A glycine, the residue with no side chain, sits in a short loop between helices of this target, an XRE family transcriptional regulator from Bacillota. The starting binder, an antibody Fv, covers that loop and the helices on either side. Every structure and binding outcome here comes from computer prediction, with nothing measured.

The target's sequence: MLGTRIAALRREAGLSQAELAQRLQVSPSALGMYEQERREPSMQTLVKLSRELGVTTDYLLTGTPAEKERAELEEMLLGRIRAADQRLEQRRERPFSREELAVLFAAMLMEE

The starting heavy and light chains: VH: QVQLKQSGAELVRPGASVKLSCKASGYTSTNLIINWLKKRPGQGLEWIARINVDSGVLYYNENFKDKATLTAEKSSSNVYMQLSSLTSEDSAVYFCARLDHVGGPHETTILDVWGTGTTVTVSS VL: DIVMTQSQKFMSTSGGDRVSITCKTSQNVSNYVAWFQQKPGQSPKLLIYSASTRYTGVSDRFTGSGSGTEFIFTISYAQSEDLADYFCHQNSQLPLTFGAGTKLELK

Numbering runs sequentially along each chain, not by an antibody scheme. Residues marked heavy-chain or light-chain are the binder's, and other numbered residues are the target's. Each candidate is made from, and compared with, the best so far, called the working design.

In which direction does heavy-chain p.Val57Ile shift affinity? Neither; it is predicted to stay about level. In CDR-H2, valine rests against the target's Ala13. The longer isoleucine also reaches Glu12, and heavy-chain Arg50 gains a salt bridge with Glu19, apparently to little benefit. Valine stays.

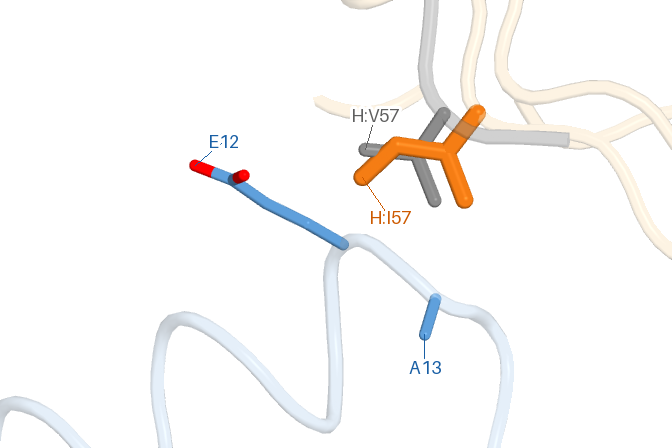
Heavy-chain p.Val57Ile beside Glu12 and Ala13, with the old side chain gray, the new one orange and target residues blue. Here and below, any dashes link polar atoms that lie close in one sampled model; a bond that most other predictions lack is treated as absent in the text.

Which word fits binding with heavy-chain p.Ser55Met and p.Glu107Asp, stronger or weaker? Far weaker, by prediction. The serine only grazes Glu12, but the CDR-H3 glutamate forms salt bridges with Arg10 and Arg11, and its backbone hydrogen-bonds to Gln17. The candidate has no reliable pose. Aspartate may be too short, though the methionine could also be responsible.

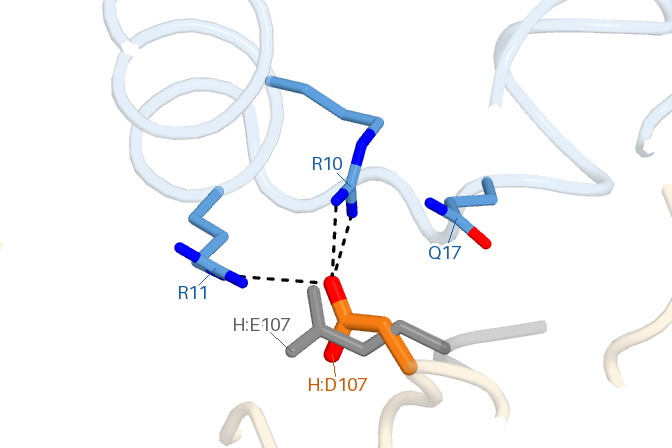
Heavy-chain p.Glu107Asp with Arg10, Arg11 and Gln17.

Is the heavy-chain p.Arg50Leu candidate a stronger or weaker binder than the working design? A much weaker one, the model suggests. This CDR-H2 arginine lies against the loop glycine, Gly14, and hydrogen-bonds to its backbone. Leucine's side chain cannot make that bond, which may be why no convincing complex emerges.

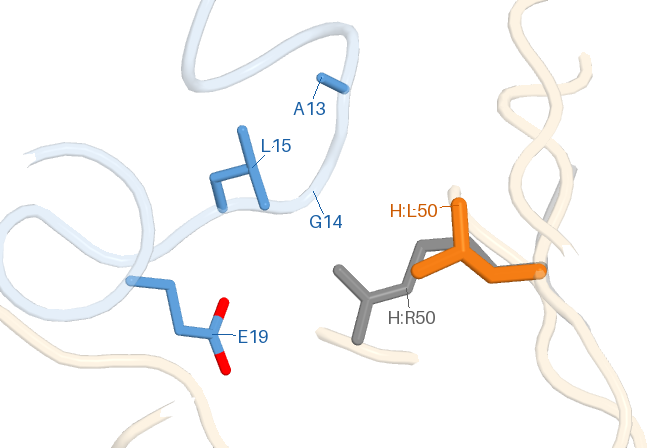
Heavy-chain p.Arg50Leu, laid onto the earlier pose, with Ala13, Gly14, Leu15 and Glu19.

Tighter or looser binding after heavy-chain p.Ile33Thr? Looser, as modelled. The CDR-H1 isoleucine merely brushes Arg11, Glu12 and Gly14, yet with threonine the binder's placement becomes uncertain. Perhaps its nonpolar bulk supports neighbouring loops.

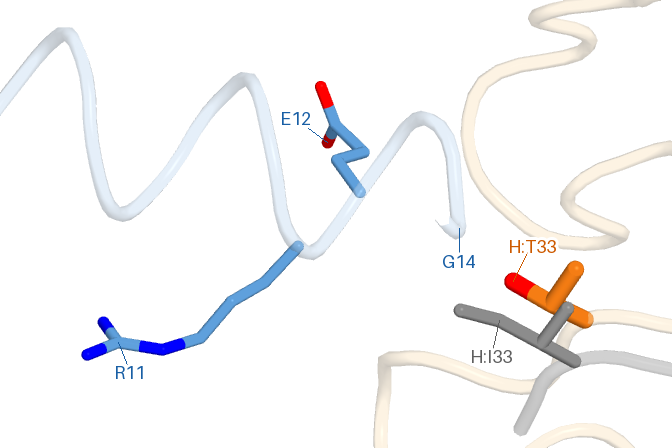
Heavy-chain p.Ile33Thr near Arg11, Glu12 and Gly14.

Does heavy-chain p.His101Phe make a better binder? Yes, by prediction, and it enters the working design. In CDR-H3, histidine packs against Arg11 and Gly14 and hydrogen-bonds to the Leu15 backbone. Phenylalanine keeps the packing without the bond, while heavy-chain Arg50 gains a salt bridge with Glu19. A flat, nonpolar ring probably suits the backbone that glycine leaves exposed.

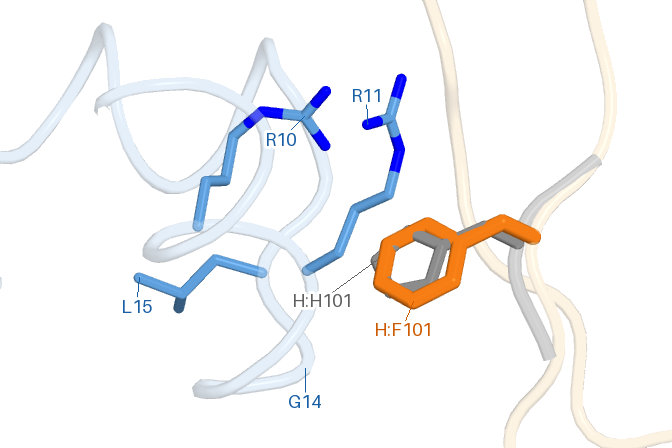
Heavy-chain p.His101Phe with Arg10, Arg11, Gly14 and Leu15.

Which way does heavy-chain p.Thr108Tyr move affinity? Downward, in the model. Both residues only skim Ser16, so the ring adds no real contact, and heavy-chain His106 comes away from Ser29. The bulk may disturb CDR-H3.

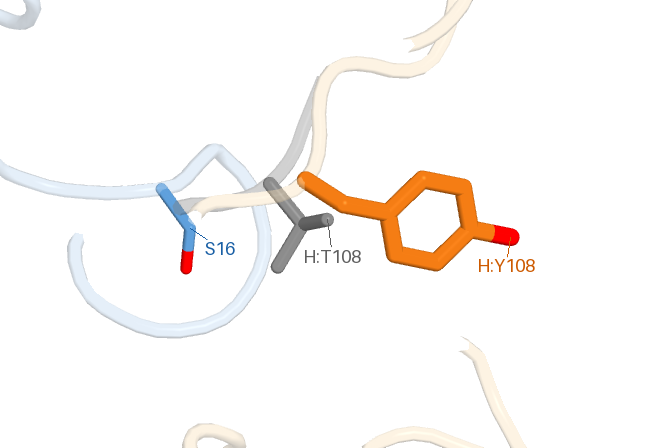
Heavy-chain p.Thr108Tyr near Ser16.

Stronger or weaker: which describes binding with light-chain p.Ser92Arg? Weaker is the prediction. The CDR-L3 serine lightly touches Ala18, Glu19 and Gln22, whereas arginine hydrogen-bonds to the Ala18 backbone. The contacts do not explain the decline.

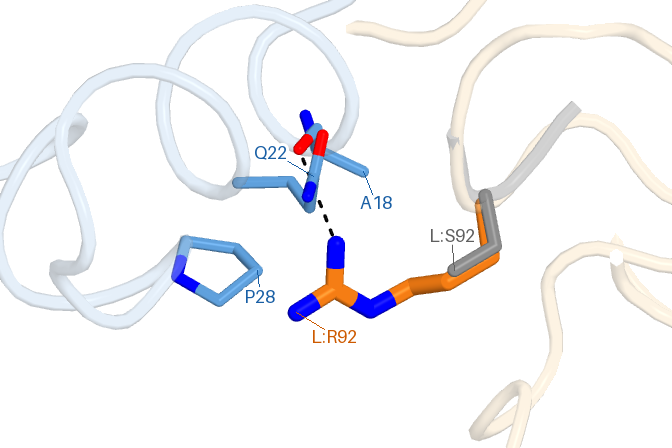
Light-chain p.Ser92Arg with Ala18, Gln22 and Pro28.

Does the heavy-chain p.Thr109Ile candidate bind more or less strongly than the working design? Less strongly, as computed. Either CDR-H3 residue packs against Ser16. Heavy-chain Tyr59 now meets Arg23 but loses its hydrogen bond to the Glu52 backbone, heavy-chain Leu99 leaves Gly14, and heavy-chain His106 leaves Ser29. The larger, nonpolar side chain seems to unsettle the fit.

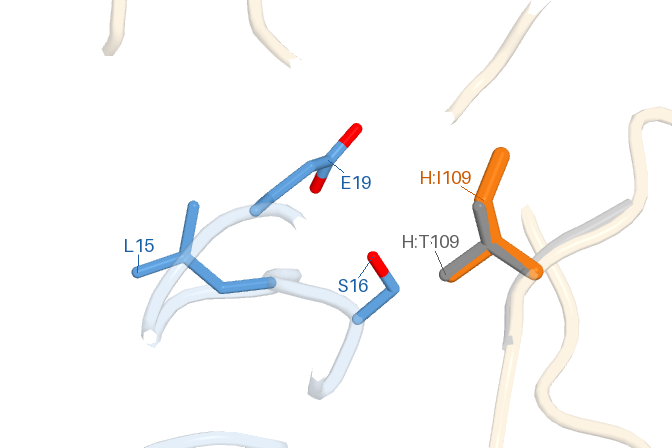
Heavy-chain p.Thr109Ile with Leu15, Ser16 and Glu19, the old binder laid onto the new pose.

Is binding tighter or looser after heavy-chain p.Tyr59Leu? It is predicted to tighten, so this replacement is carried forward. The CDR-H2 tyrosine contacts Ala13 and Leu15 and bonds to the Glu52 backbone; leucine keeps just Leu15. Heavy-chain Arg50 trades its Glu19 salt bridge for a hydrogen bond to the Ala13 backbone. A smaller neighbour may let that arginine settle against the loop.

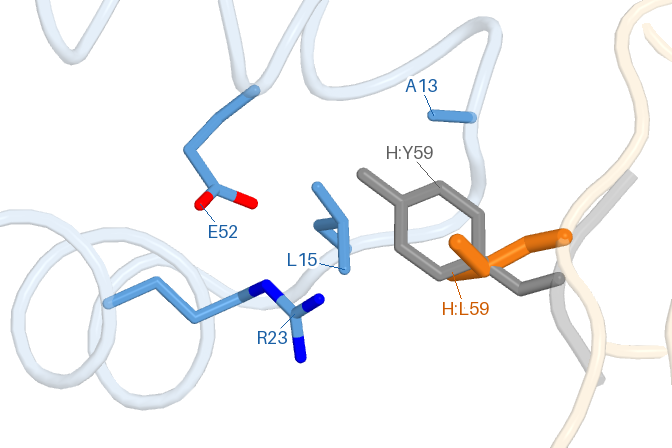
Heavy-chain p.Tyr59Leu with Ala13, Leu15, Arg23 and Glu52.

Do heavy-chain p.Leu99Asn and light-chain p.Gln93Tyr together give a better binder? No, a poorer one is expected. In CDR-H3, asparagine exchanges leucine's packing on Gly14 for a bond to its backbone; in CDR-L3, tyrosine meets Gln22 as glutamine did. Heavy-chain Phe101 reaches Leu15, light-chain Leu94 loses it, and heavy-chain Arg50 swings from Ala13 back to Glu19. Neither replacement can be blamed separately.

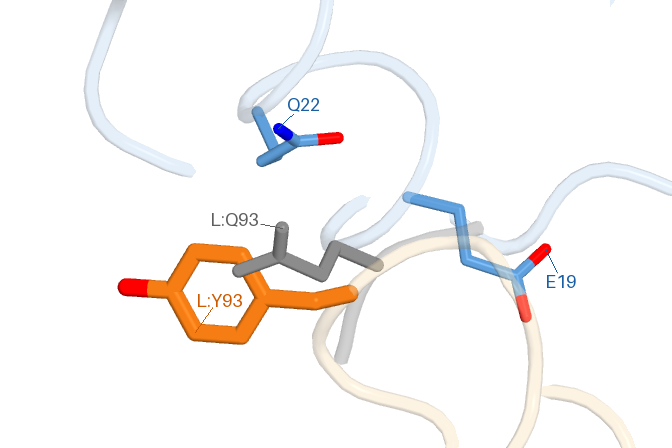
Light-chain p.Gln93Tyr with Glu19 and Gln22.

Where do heavy-chain p.Gly103Pro and p.Pro105Glu send affinity? Upward, by prediction, and both join the working design. The old proline barely reaches Gln17, and neither the glycine nor the new residues hold any steady target contact. Moving the proline might favor a useful CDR-H3 shape, but contacts cannot explain the gain or apportion it.

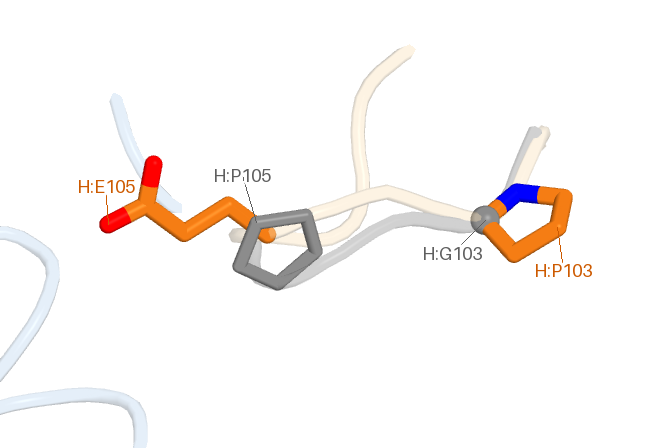
Heavy-chain p.Gly103Pro and p.Pro105Glu, with no target residue close enough to draw.

Would you call binding with light-chain p.Leu96Trp stronger or weaker? Neither; the model has it about equal. The CDR-L3 leucine hardly touches Glu19, while tryptophan hydrogen-bonds to it. Accommodating the large ring may offset that bond. Leucine remains.

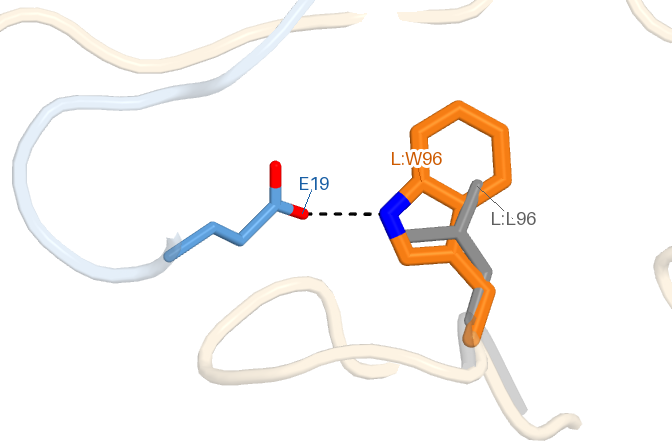
Light-chain p.Leu96Trp beside Glu19.

Is the light-chain p.Asn91Leu candidate stronger or weaker than the working design? Weaker, according to the prediction. Both CDR-L3 residues sit at the fringe of Ser16 and Glu19, but heavy-chain Glu107 no longer packs against Arg11. A nonpolar side chain may be ill suited to these polar surroundings.

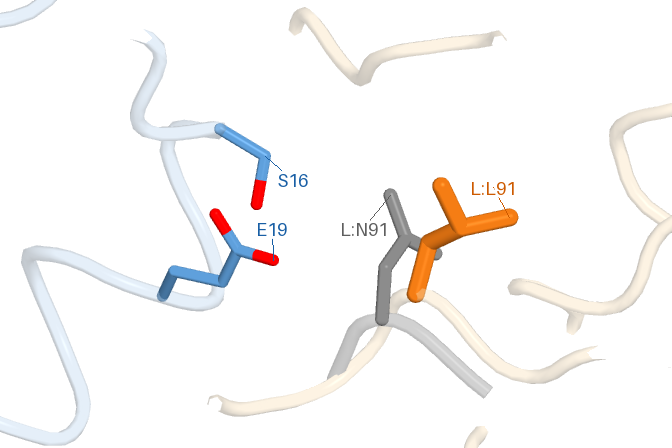
Light-chain p.Asn91Leu near Ser16 and Glu19.

Tighter or looser with heavy-chain p.Ile33Tyr and p.Glu107Thr? Far looser, as modelled. No dependable pose remains. Threonine lacks the charge that paired glutamate with Arg10 and Arg11, and tyrosine could crowd the spot where isoleucine grazed Gly14. Either could account for the result.

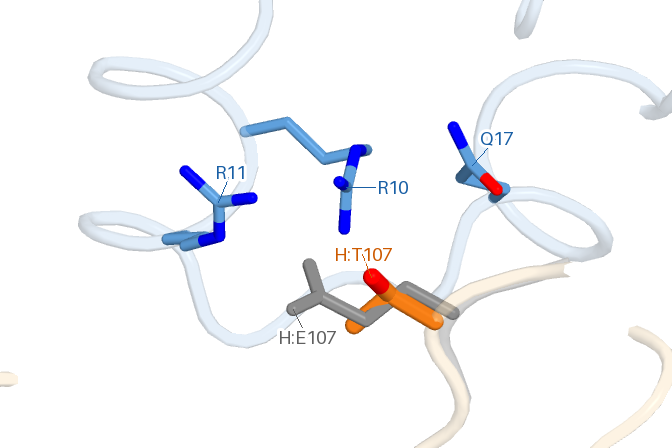
Heavy-chain p.Glu107Thr, laid onto the earlier pose, with Arg10, Arg11 and Gln17.

Does heavy-chain p.Val102Thr improve the binder? No, predicted binding is poorer. The replacement swaps a methyl for a hydroxyl in CDR-H3, and neither residue stays in touch with the target, so the contacts offer no explanation.

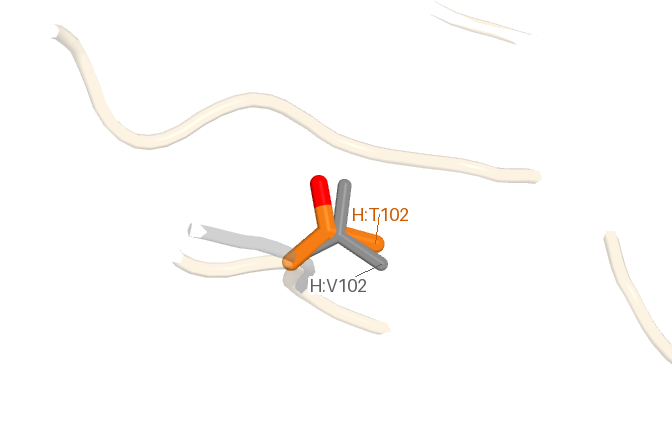
Heavy-chain p.Val102Thr, with no target residue near enough to draw.

In which direction do heavy-chain p.Leu99Ile and p.Phe101Trp shift affinity? Downward, the model says. Isoleucine still meets Gly14, and tryptophan adds Leu15 to phenylalanine's Arg11 and Gly14. Heavy-chain Ile33 closes on Gly14, but heavy-chain Arg50 leaves Ala13 for Glu19 and heavy-chain Glu107 stops packing against Arg11. Together the replacements may crowd the loop.

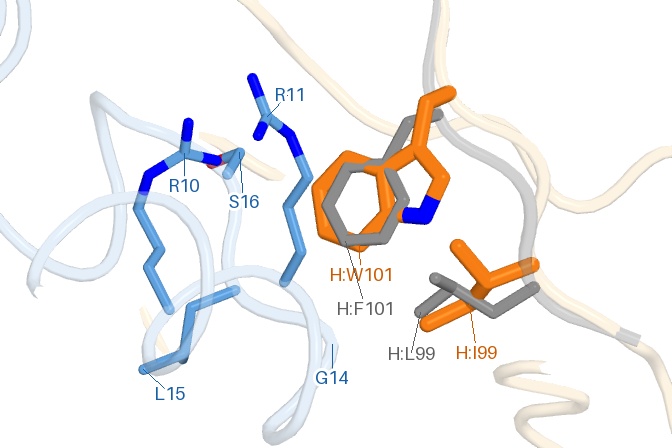
Heavy-chain p.Leu99Ile and p.Phe101Trp with Arg10, Arg11, Gly14, Leu15 and Ser16.

Which word suits binding with heavy-chain p.Phe101Lys, stronger or weaker? Weaker, and by a wide predicted margin. Lysine keeps phenylalanine's contact with Arg11 but leaves Gly14. It probably suffers both from lacking a flat face and from bringing positive charge near the target's arginines.

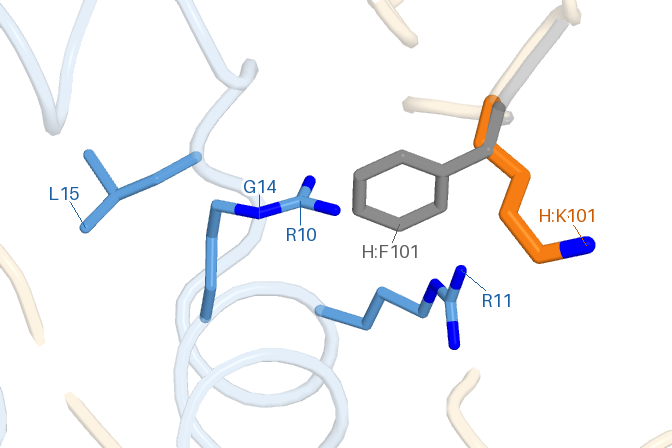
Heavy-chain p.Phe101Lys with Arg10, Arg11, Gly14 and Leu15.

The best design overall carries heavy-chain p.Tyr59Leu, p.His101Phe, p.Gly103Pro and p.Pro105Glu, with the light chain unchanged. Its modelled interface is confident, and it is predicted to bind far better than the start.

Its sequences: VH: QVQLKQSGAELVRPGASVKLSCKASGYTSTNLIINWLKKRPGQGLEWIARINVDSGVLLYNENFKDKATLTAEKSSSNVYMQLSSLTSEDSAVYFCARLDFVPGEHETTILDVWGTGTTVTVSS VL: DIVMTQSQKFMSTSGGDRVSITCKTSQNVSNYVAWFQQKPGQSPKLLIYSASTRYTGVSDRFTGSGSGTEFIFTISYAQSEDLADYFCHQNSQLPLTFGAGTKLELK

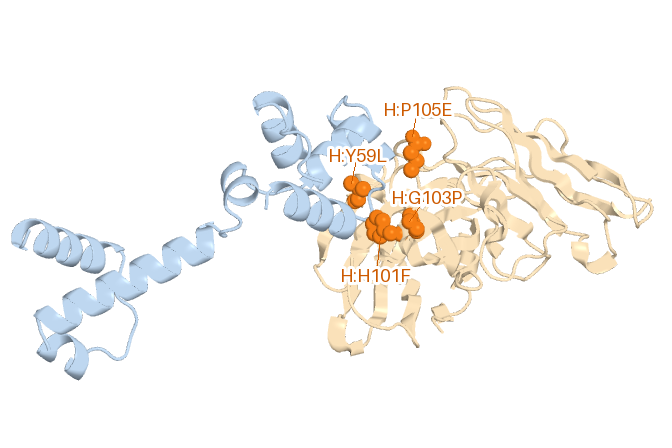
The whole final complex, target pale blue and binder pale orange, with side chains that differ from the start as orange spheres.

The predictions favor a binder that wraps the Gly14 loop. Heavy-chain Phe101 supplies a flat, uncharged ring, heavy-chain Leu99 adds nonpolar packing, and heavy-chain Arg50 donates hydrogen bonds to the Ala13 and Gly14 backbone. Heavy-chain Glu107 offers a long acidic side chain to Arg10 and Arg11, although it was never replaced alone. Around this centre, heavy-chain Asn52 bonds to the Glu12 backbone, heavy-chain Thr109 meets Ser16, and heavy-chain His106 covers Gln17, Pro28 and Ser29. Light-chain Tyr32, Gln93 and Leu94 pack along Leu15 and the following helix.

The predictions also prefer leucine to tyrosine at heavy-chain 59, and heavy-chain Pro103 and Glu105 as a pair. They discourage positive charge at heavy-chain 101, leucine at heavy-chain 50, threonine at heavy-chain 33 or 102, and extra bulk at heavy-chain 108 or 109 and light-chain 91 or 92. Here, an added hydrogen bond alone is no reason to expect tighter binding.